User: The target is nickel superoxide dismutase.

Target sequence: MMYKLLLLLNTILPAKSVWAHCDIPCGIYTAEPALTAAKTVVKMVEKIEALPQDAPRSMQTRNSFVRMVQVKEEHAQICKEQLLILWTDYFKPEHLEMFPNLHETFWKAAKLCSKNKQEVSKEAAQELLQAVEGIAEMFLKAEAAKKT

Starting binder: GDSELIGYLTSARLGRKMPRYAYDFLRFFEENRHLFSDDMSDEEFLRLMRRFFRRYGSRRAFRRFVRNYRNV

Predicted complex (target, then binder):
């Protein structure tokens, strides 16, 4: 039975079943895409907050704002998608022994992705990065624990 | 840092399609260039952005954009 979460993601992103194929044929999982996306969110928030605050803003500032916000929202979404792949496809029930808070950790990180899509906040972006770094550490520990 | 971000954007332009939302805004700006000016008010700009999000986005995305634009 397919996960209902994967079906929901396919409804939201129907043209891109490509990541579902990567889930099965690749067999290679990594936290690097989620980390890169979270770092991109942080970088965009920093750049947005550094834009000139003139009133009214110049068209150059407006163009930068549009582009930077869109990159931030895209990468917050990419980060969430990459976390869901690890959560639902890489991590297995036996990992709950190593990581008793596994599901809470992923759930909170996914919520931080959504928050970072909604707002421009340095605090929210840093919380996302820290959460994703924690998940990347869990991934590395799970990999190190493998015996084959 | 900045080199990592620049590398990402450069790779997207050189080897892949430009992200859709960046293309959509550039197209909207070029098609409506006569409506944009450096001396227009922020409220005039936001009225044009409503048209942008109606065509390429959603009412929810527009409200989110306005909130962020005004609060940053």
């Amino acid at each position: 039975m397919m996960y209902k979460l994967l079906l929901l993601l396919n409804t939201i992103l129907p043209a891109k079943s490509v990541w579902a194929h990567c889930d099965i044929p690749c067999g290679i999982y990594t936290a690097e895409p989620a980390l890169t996306a979270a770092k991109t969110v942080v970088k965009m928030v920093e750049k947005i907050e550094a834009l000139p605050q003139d009133a009214p803003r110049s068209m150059q500032t407006r163009n930068s704002f549009v582009r930077m916000v869109q990159v931030k929202e895209e990468h917050a979404q990419i980060c969430k998608e990459q976390l869901l792949i690890l959560w639902t496809d890489y991590f297995k029930p036996e990992h709950l022994e190593m990581f008793p808070n596994l599901h809470e950790t992923f759930w909170k990180a996914a919520k931080l992705c959504s928050k970072n899509k909604q707002e421009v906040s340095k605090e929210a972006a840093q919380e996302l990065l820290q959460a994703v770094e924690g998940i990347a550490e869990m991934f590395l520990k799970a990999e190190a624990a493998k015996k084959t | 840092g900045d080199s990592e971000l620049i590398g990402y954007l450069t790779s997207a332009r050189l080897g892949r399609k430009m992200p859709r939302y960046a293309y959509d805004f550039l197209r909207f700006f070029e098609e409506n260039r006569h409506l944009f000016s450096d001396d227009m008010s922020d409220e005039e700009f936001l009225r044009l952005m409503r048209r942008f999000f109606r065509r390429y986005g959603s009412r929810r995305a527009f409200r989110r954009f306005v909130r962020n634009y005004r609060n940053v």

All structures and outcomes here come from computed predictions, not measurements.

The first trial is F45L+V72K. Binder F45, in helix 3, packs against target M59 and R62, and terminal V72 against target I48 and V120. Would these substitutions likely compromise the binder's hold?

Reply: Yes, the predicted hold weakens greatly. The binder docks differently, with L45 against target L5 and K72 finding no steady partner. Shrinking one hydrophobic anchor and charging another may undo the original fit.

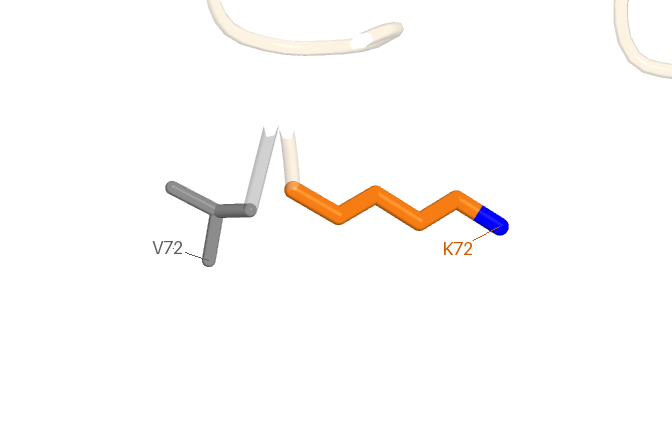
V72K, with no target residue close enough to draw; close-ups show old side chains gray, new ones orange and target residues blue. Throughout, dashed lines are the polar contacts of just the one model drawn; a bond that most other predictions lack is treated as absent in the text.

User: Binder F52 and F62, in helices 3 and 4, make no steady target contact. How would you tag F52L+F62Y: better, worse or tie?

Reply: Better, by prediction, so this becomes the baseline. Neither new residue makes steady contact, but the pose shifts: binder F25 moves onto target Q70, L26 onto target R67, and F29 onto target N63. The effect may be indirect, through the binder's internal packing.

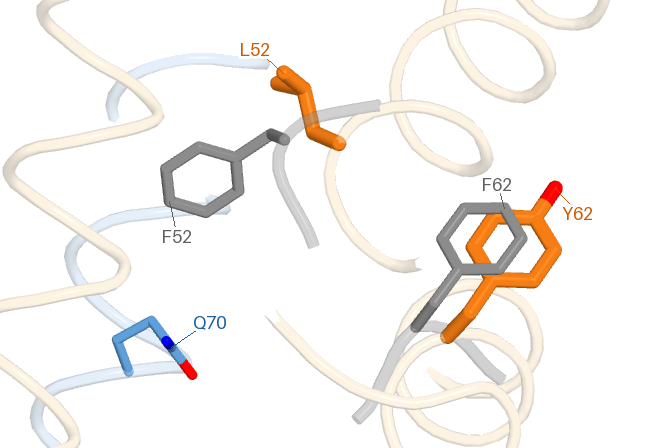
F52L+F62Y with target Q70.

User: Binder E4, in helix 1, has no steady partner, and loop residue K17 brushes target E81. Does E4F+K17Y gain or lose affinity against the baseline?

Reply: It loses much predicted affinity. The binder adopts another pose, where F4 only grazes target M59 and N63, and Y17 target A15 and K16. Neither ring finds substantial packing, and these faint contacts leave the loss unexplained.

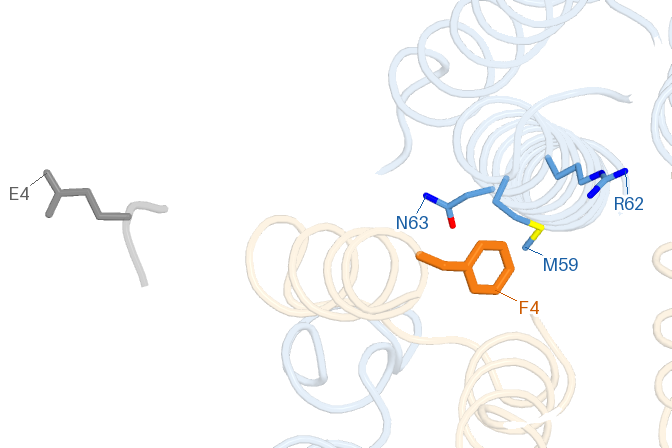
E4F with target M59, R62 and N63.

User: Binder A22, in helix 2, rests against target E74, and the backbone of loop residue M40 hydrogen-bonds to target R62. What is your call on A22V+M40Y: keep, cut or indifferent?

Reply: Cut; modelled binding is far worse. V22 moves to target Q70, while Y40 keeps the backbone bond and packs against target M59, which binder R33 leaves. The added bulk may disturb the fit.

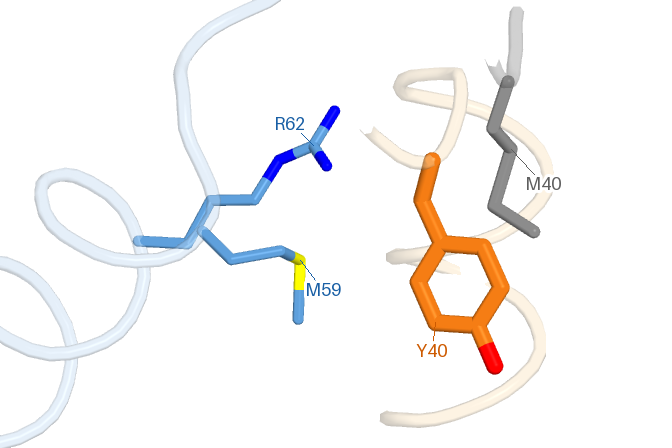
M40Y with target M59 and R62.

User: Binder Y8 and R13, in helix 1, lack steady contacts, loop residue M18 grazes target E74, and L26, in helix 2, packs against target R67 and Q70. Will Y8L+R13Y+M18Q+L26I engage the target more strongly?

Reply: No, far less strongly in the prediction. None of the four holds a steady contact, and binder F29 leaves target V66. Isoleucine, branching nearer the backbone, may not reproduce leucine's packing, though its effect is not isolated.

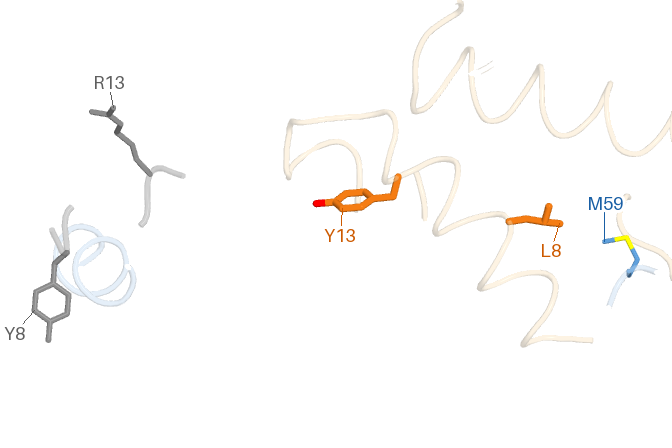
Y8L+R13Y with target M59.

User: Binder loop residues R33 and F36 both lie against target M59, with Y8 and L26 as before. Is Y8M+L26F+R33E+F36I a stronger binder than the baseline?

Reply: No, it is predicted to be much weaker. I36 still packs against target M59, but binder R33's contact there is gone, as is F45's. M8, F26 and E33 only skim the target. Thinner packing around that hydrophobic methionine may contribute.

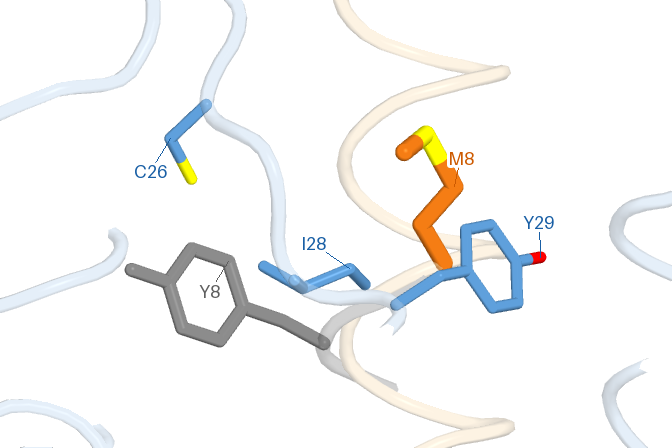
Y8M with target C26, I28 and Y29.

User: Binder F36 covers target M59, while R64, in helix 4, salt-bridges to target E73 and packs against target Q118. Would F36Y+R64M likely compromise the hold?

Reply: Yes, severely, in the prediction. Y36 and M64 keep the packing against target M59 and Q118, but uncharged methionine cannot form the salt bridge. Binder R67 also loses its hydrogen bond to the target Q118 backbone. These polar losses are a plausible cause.

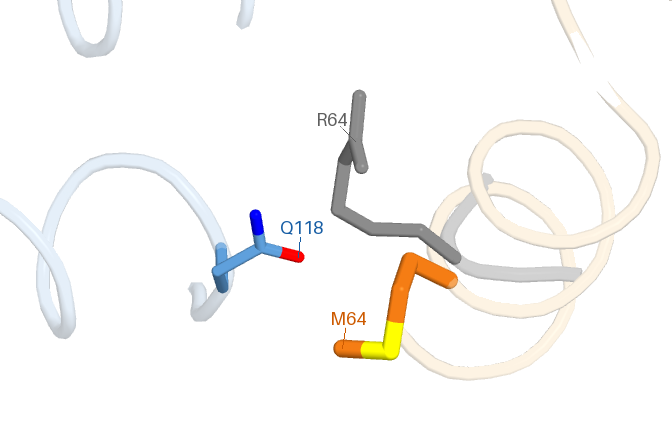
R64M with target Q118.

User: Binder loop residue P19 grazes target E74. N68, in helix 4, hydrogen-bonds to the target Q118 backbone and packs against target V120. Is P19S+N68Q better, worse or a tie?

Reply: Better, as computed, and both substitutions enter the baseline. S19 still only grazes target E74, but Q68 hydrogen-bonds to target K72 and E73 and packs along target Q118, E119 and V120. The longer amide probably helps by reaching both charged residues, as it can donate and accept hydrogen bonds.

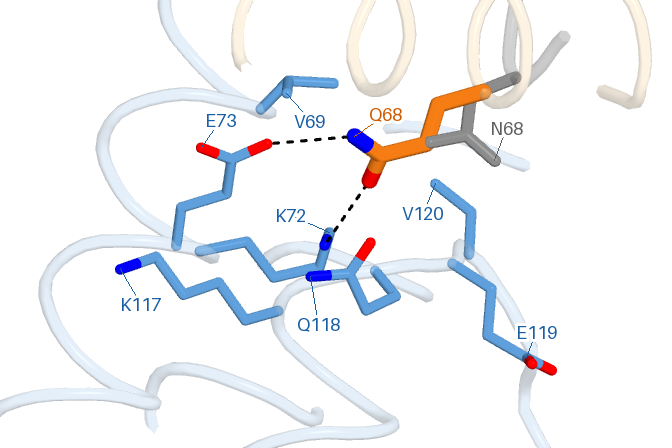
N68Q with target K72, E73 and K117 through V120.

User: Binder S3 and I6, in helix 1, lack steady contacts. In helix 4, F65 packs against target F65 and V66, while Y69 hydrogen-bonds to target R57 and R62 and packs against both and target F65. Does S3L+I6Y+F65K+Y69E gain or lose affinity?

Reply: It loses a great deal of predicted affinity, and no reliable pose emerges. Replacing two aromatic rings with charges at a hydrophobic patch is the likeliest explanation.

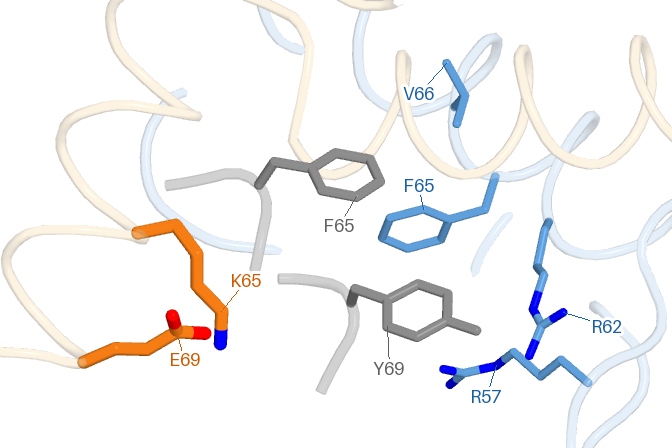
Y69E+F65K laid onto the baseline pose, with target R57, R62, F65 and V66.

User: Binder A22 touches target E74, F45 target M59 and R62, and R64 bridges to target E73. Binder R67, in helix 4, hydrogen-bonds to target Q118. Keep, cut or indifferent on A22H+F45E+R64Y+R67Q?

Reply: Cut; predicted binding falls sharply, and the placement is too uncertain to assign contacts. Removing an aromatic anchor and a salt bridge together probably costs too much.

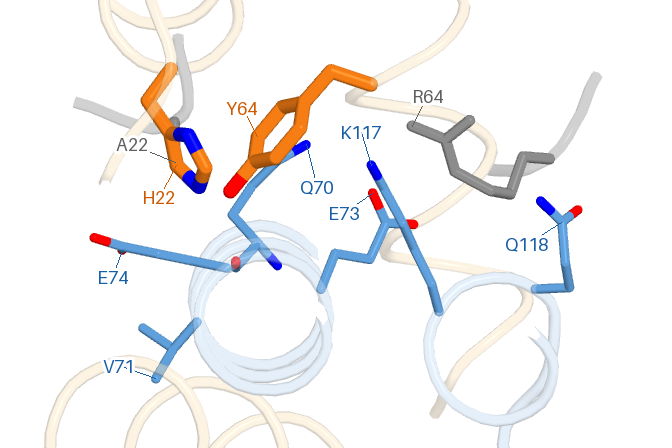
R64Y+A22H laid onto the baseline pose, with target Q70, E73, E74 and Q118.

User: Binder R33 and S37, in a loop, brush target N63 and M59 respectively. F53, in helix 3, grazes target Q70, and R60, in helix 4, has no steady partner. Will R33L+S37M+F53S+R60T engage more strongly?

Reply: No, the expected engagement is far weaker, with no dependable pose. Such slight contacts do not explain it, though losing F53's ring might loosen the binder's core.

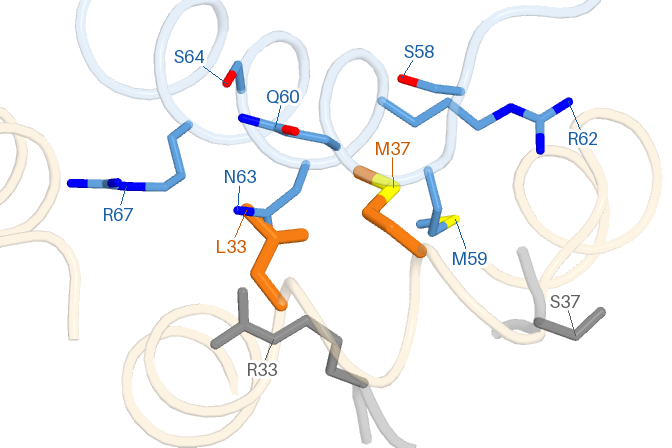
R33L+S37M laid onto the baseline pose, with target M59, R62, N63 and R67.

User: Binder S37 brushes target M59, R67 bonds to target Q118, Q68 bonds to target K72 and E73, and V72 packs against target I48, F65 and V120. Is S37V+R67L+Q68K+V72Q stronger?

Reply: No, it is modelled as much weaker. V37 makes only faint contact and Q72 keeps the packing, but L67 loses the hydrogen bond. K68 salt-bridges to target E73 while binder R64 loses that bridge, suggesting the lysine displaces a partner rather than adding one.

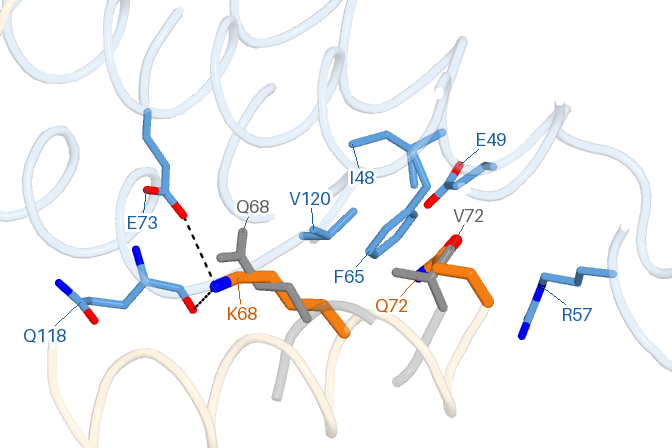
Q68K+V72Q with target I48, F65, E73, Q118 and V120.

User: Binder loop residue G15 has no steady contact, M18 packs against target Q77, L26 against target V66, R67 and Q70, and Q68 bonds to target K72 and E73. Would G15A+M18D+L26E+Q68D likely compromise the hold?

Reply: Yes, the computed hold suffers badly. A15 stays unengaged. E26 salt-bridges to target R67 and D18 hydrogen-bonds to target Q77, but D18 also sits near negative target E81. D68 retains only its packing against target V120, and binder R64 leaves target E73. Repulsion and lost contacts probably outweigh the new bonds.

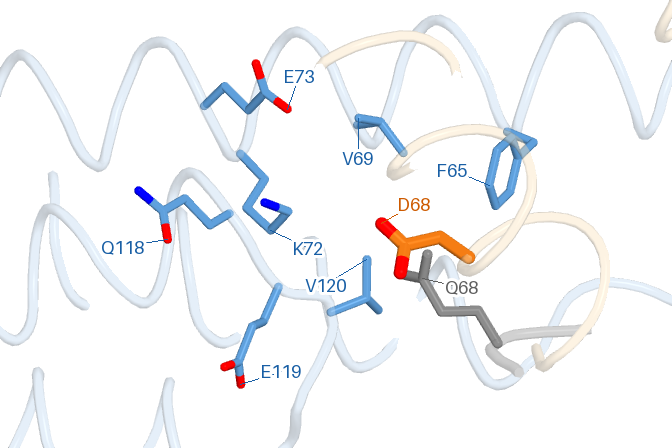
Q68D with target K72, E73, Q118 and V120.

User: Binder L26 packs against target V66, R67 and Q70, and binder R67 hydrogen-bonds to target Q118. Tag L26F+R67K: better, worse or tie?

Reply: A predicted tie, so the baseline stands. F26 packs only against target R67, and K67 just grazes target Q118. New contacts may compensate, including binder F29 against target M59 and D42 against target P56.

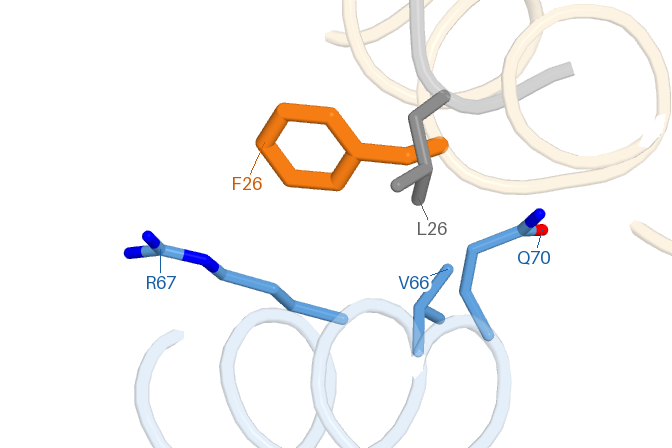
L26F with target V66, R67 and Q70.

User: Binder Y8, K17 and helix 2 residue Y21 lack steady contacts. F29, also in helix 2, packs against target N63 and V66. Does Y8F+K17G+Y21K+F29L gain or lose affinity?

Reply: It gains predicted affinity and becomes the baseline. L29 packs against target V66 and R67, its backbone bonding to target N63. F8 and G17 make faint contacts, and K21 nothing steady. Binder M18 and S19 now engage target E74, the serine through side-chain and backbone hydrogen bonds. Glycine may let this loop settle closer, but no substitution can be credited alone.

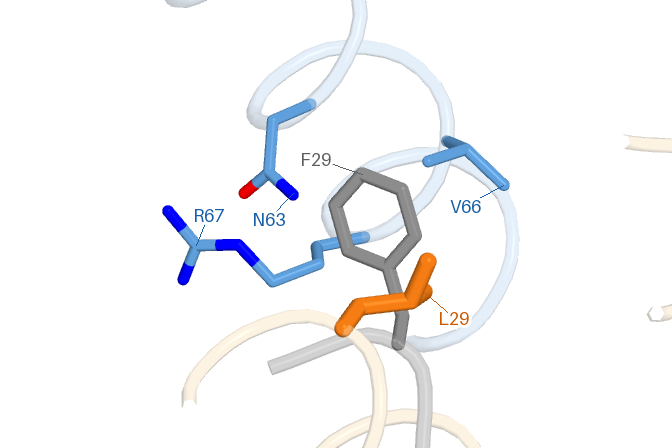
F29L with target N63, V66 and R67.

User: Binder loop residue R16 salt-bridges to target E74 and E81 and packs against target I78, while L26 packs against target R67 and V71. Keep, cut or indifferent on R16F+L26A?

Reply: Cut; predicted binding drops steeply. Neither new residue holds a steady contact, and binder M18 and S19 leave target E74. Phenylalanine cannot pair with the glutamates, and alanine is probably too short to replace leucine's packing.

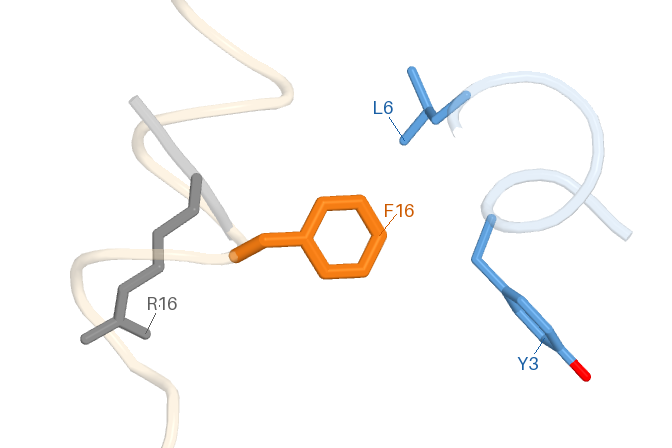
R16F with target Y3 and L6.

User: Which design is best overall, and what does this target want?

Reply: The best carries F52L+F62Y, P19S+N68Q and Y8F+K17G+Y21K+F29L. Its interface is confidently modelled, and its predicted binding is far better than the start's.

Final binder: GDSELIGFLTSARLGRGMSRKAYDFLRFLEENRHLFSDDMSDEEFLRLMRRLFRRYGSRRAYRRFVRQYRNV

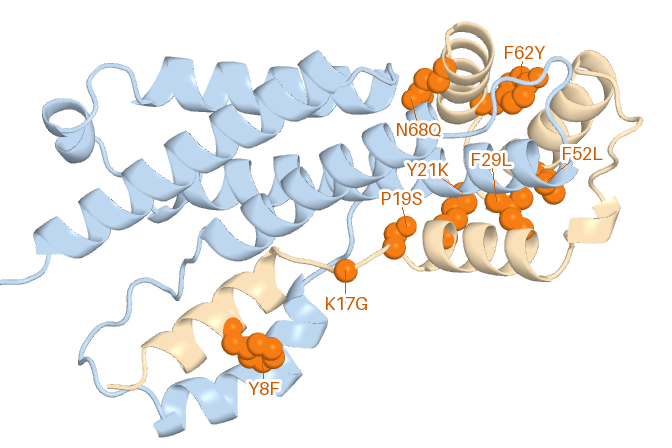
The final complex, target pale blue and binder pale orange, with side chains that differ from the start as orange spheres.

The predictions favor hydrophobic packing flanked by matched polar contacts, though every trial combines substitutions, so individual preferences are inferred. Aromatic binder F36, F45, F65 and Y69 cover the target surface around M59, R62, F65 and V66. Binder L26 and L29 lie against target R67, and V72 meets target I48 and V120.

For the acidic target residues, the predictions favor binder R16 at target E74 and E81, S19 at target E74, and R64 at target E73. At binder position 68, they favor a long neutral amide spanning target K72 and E73.

They argue against charging the aromatic anchors, removing those two arginines, placing either charge at binder position 68, or assuming that residues with little target contact are free to change.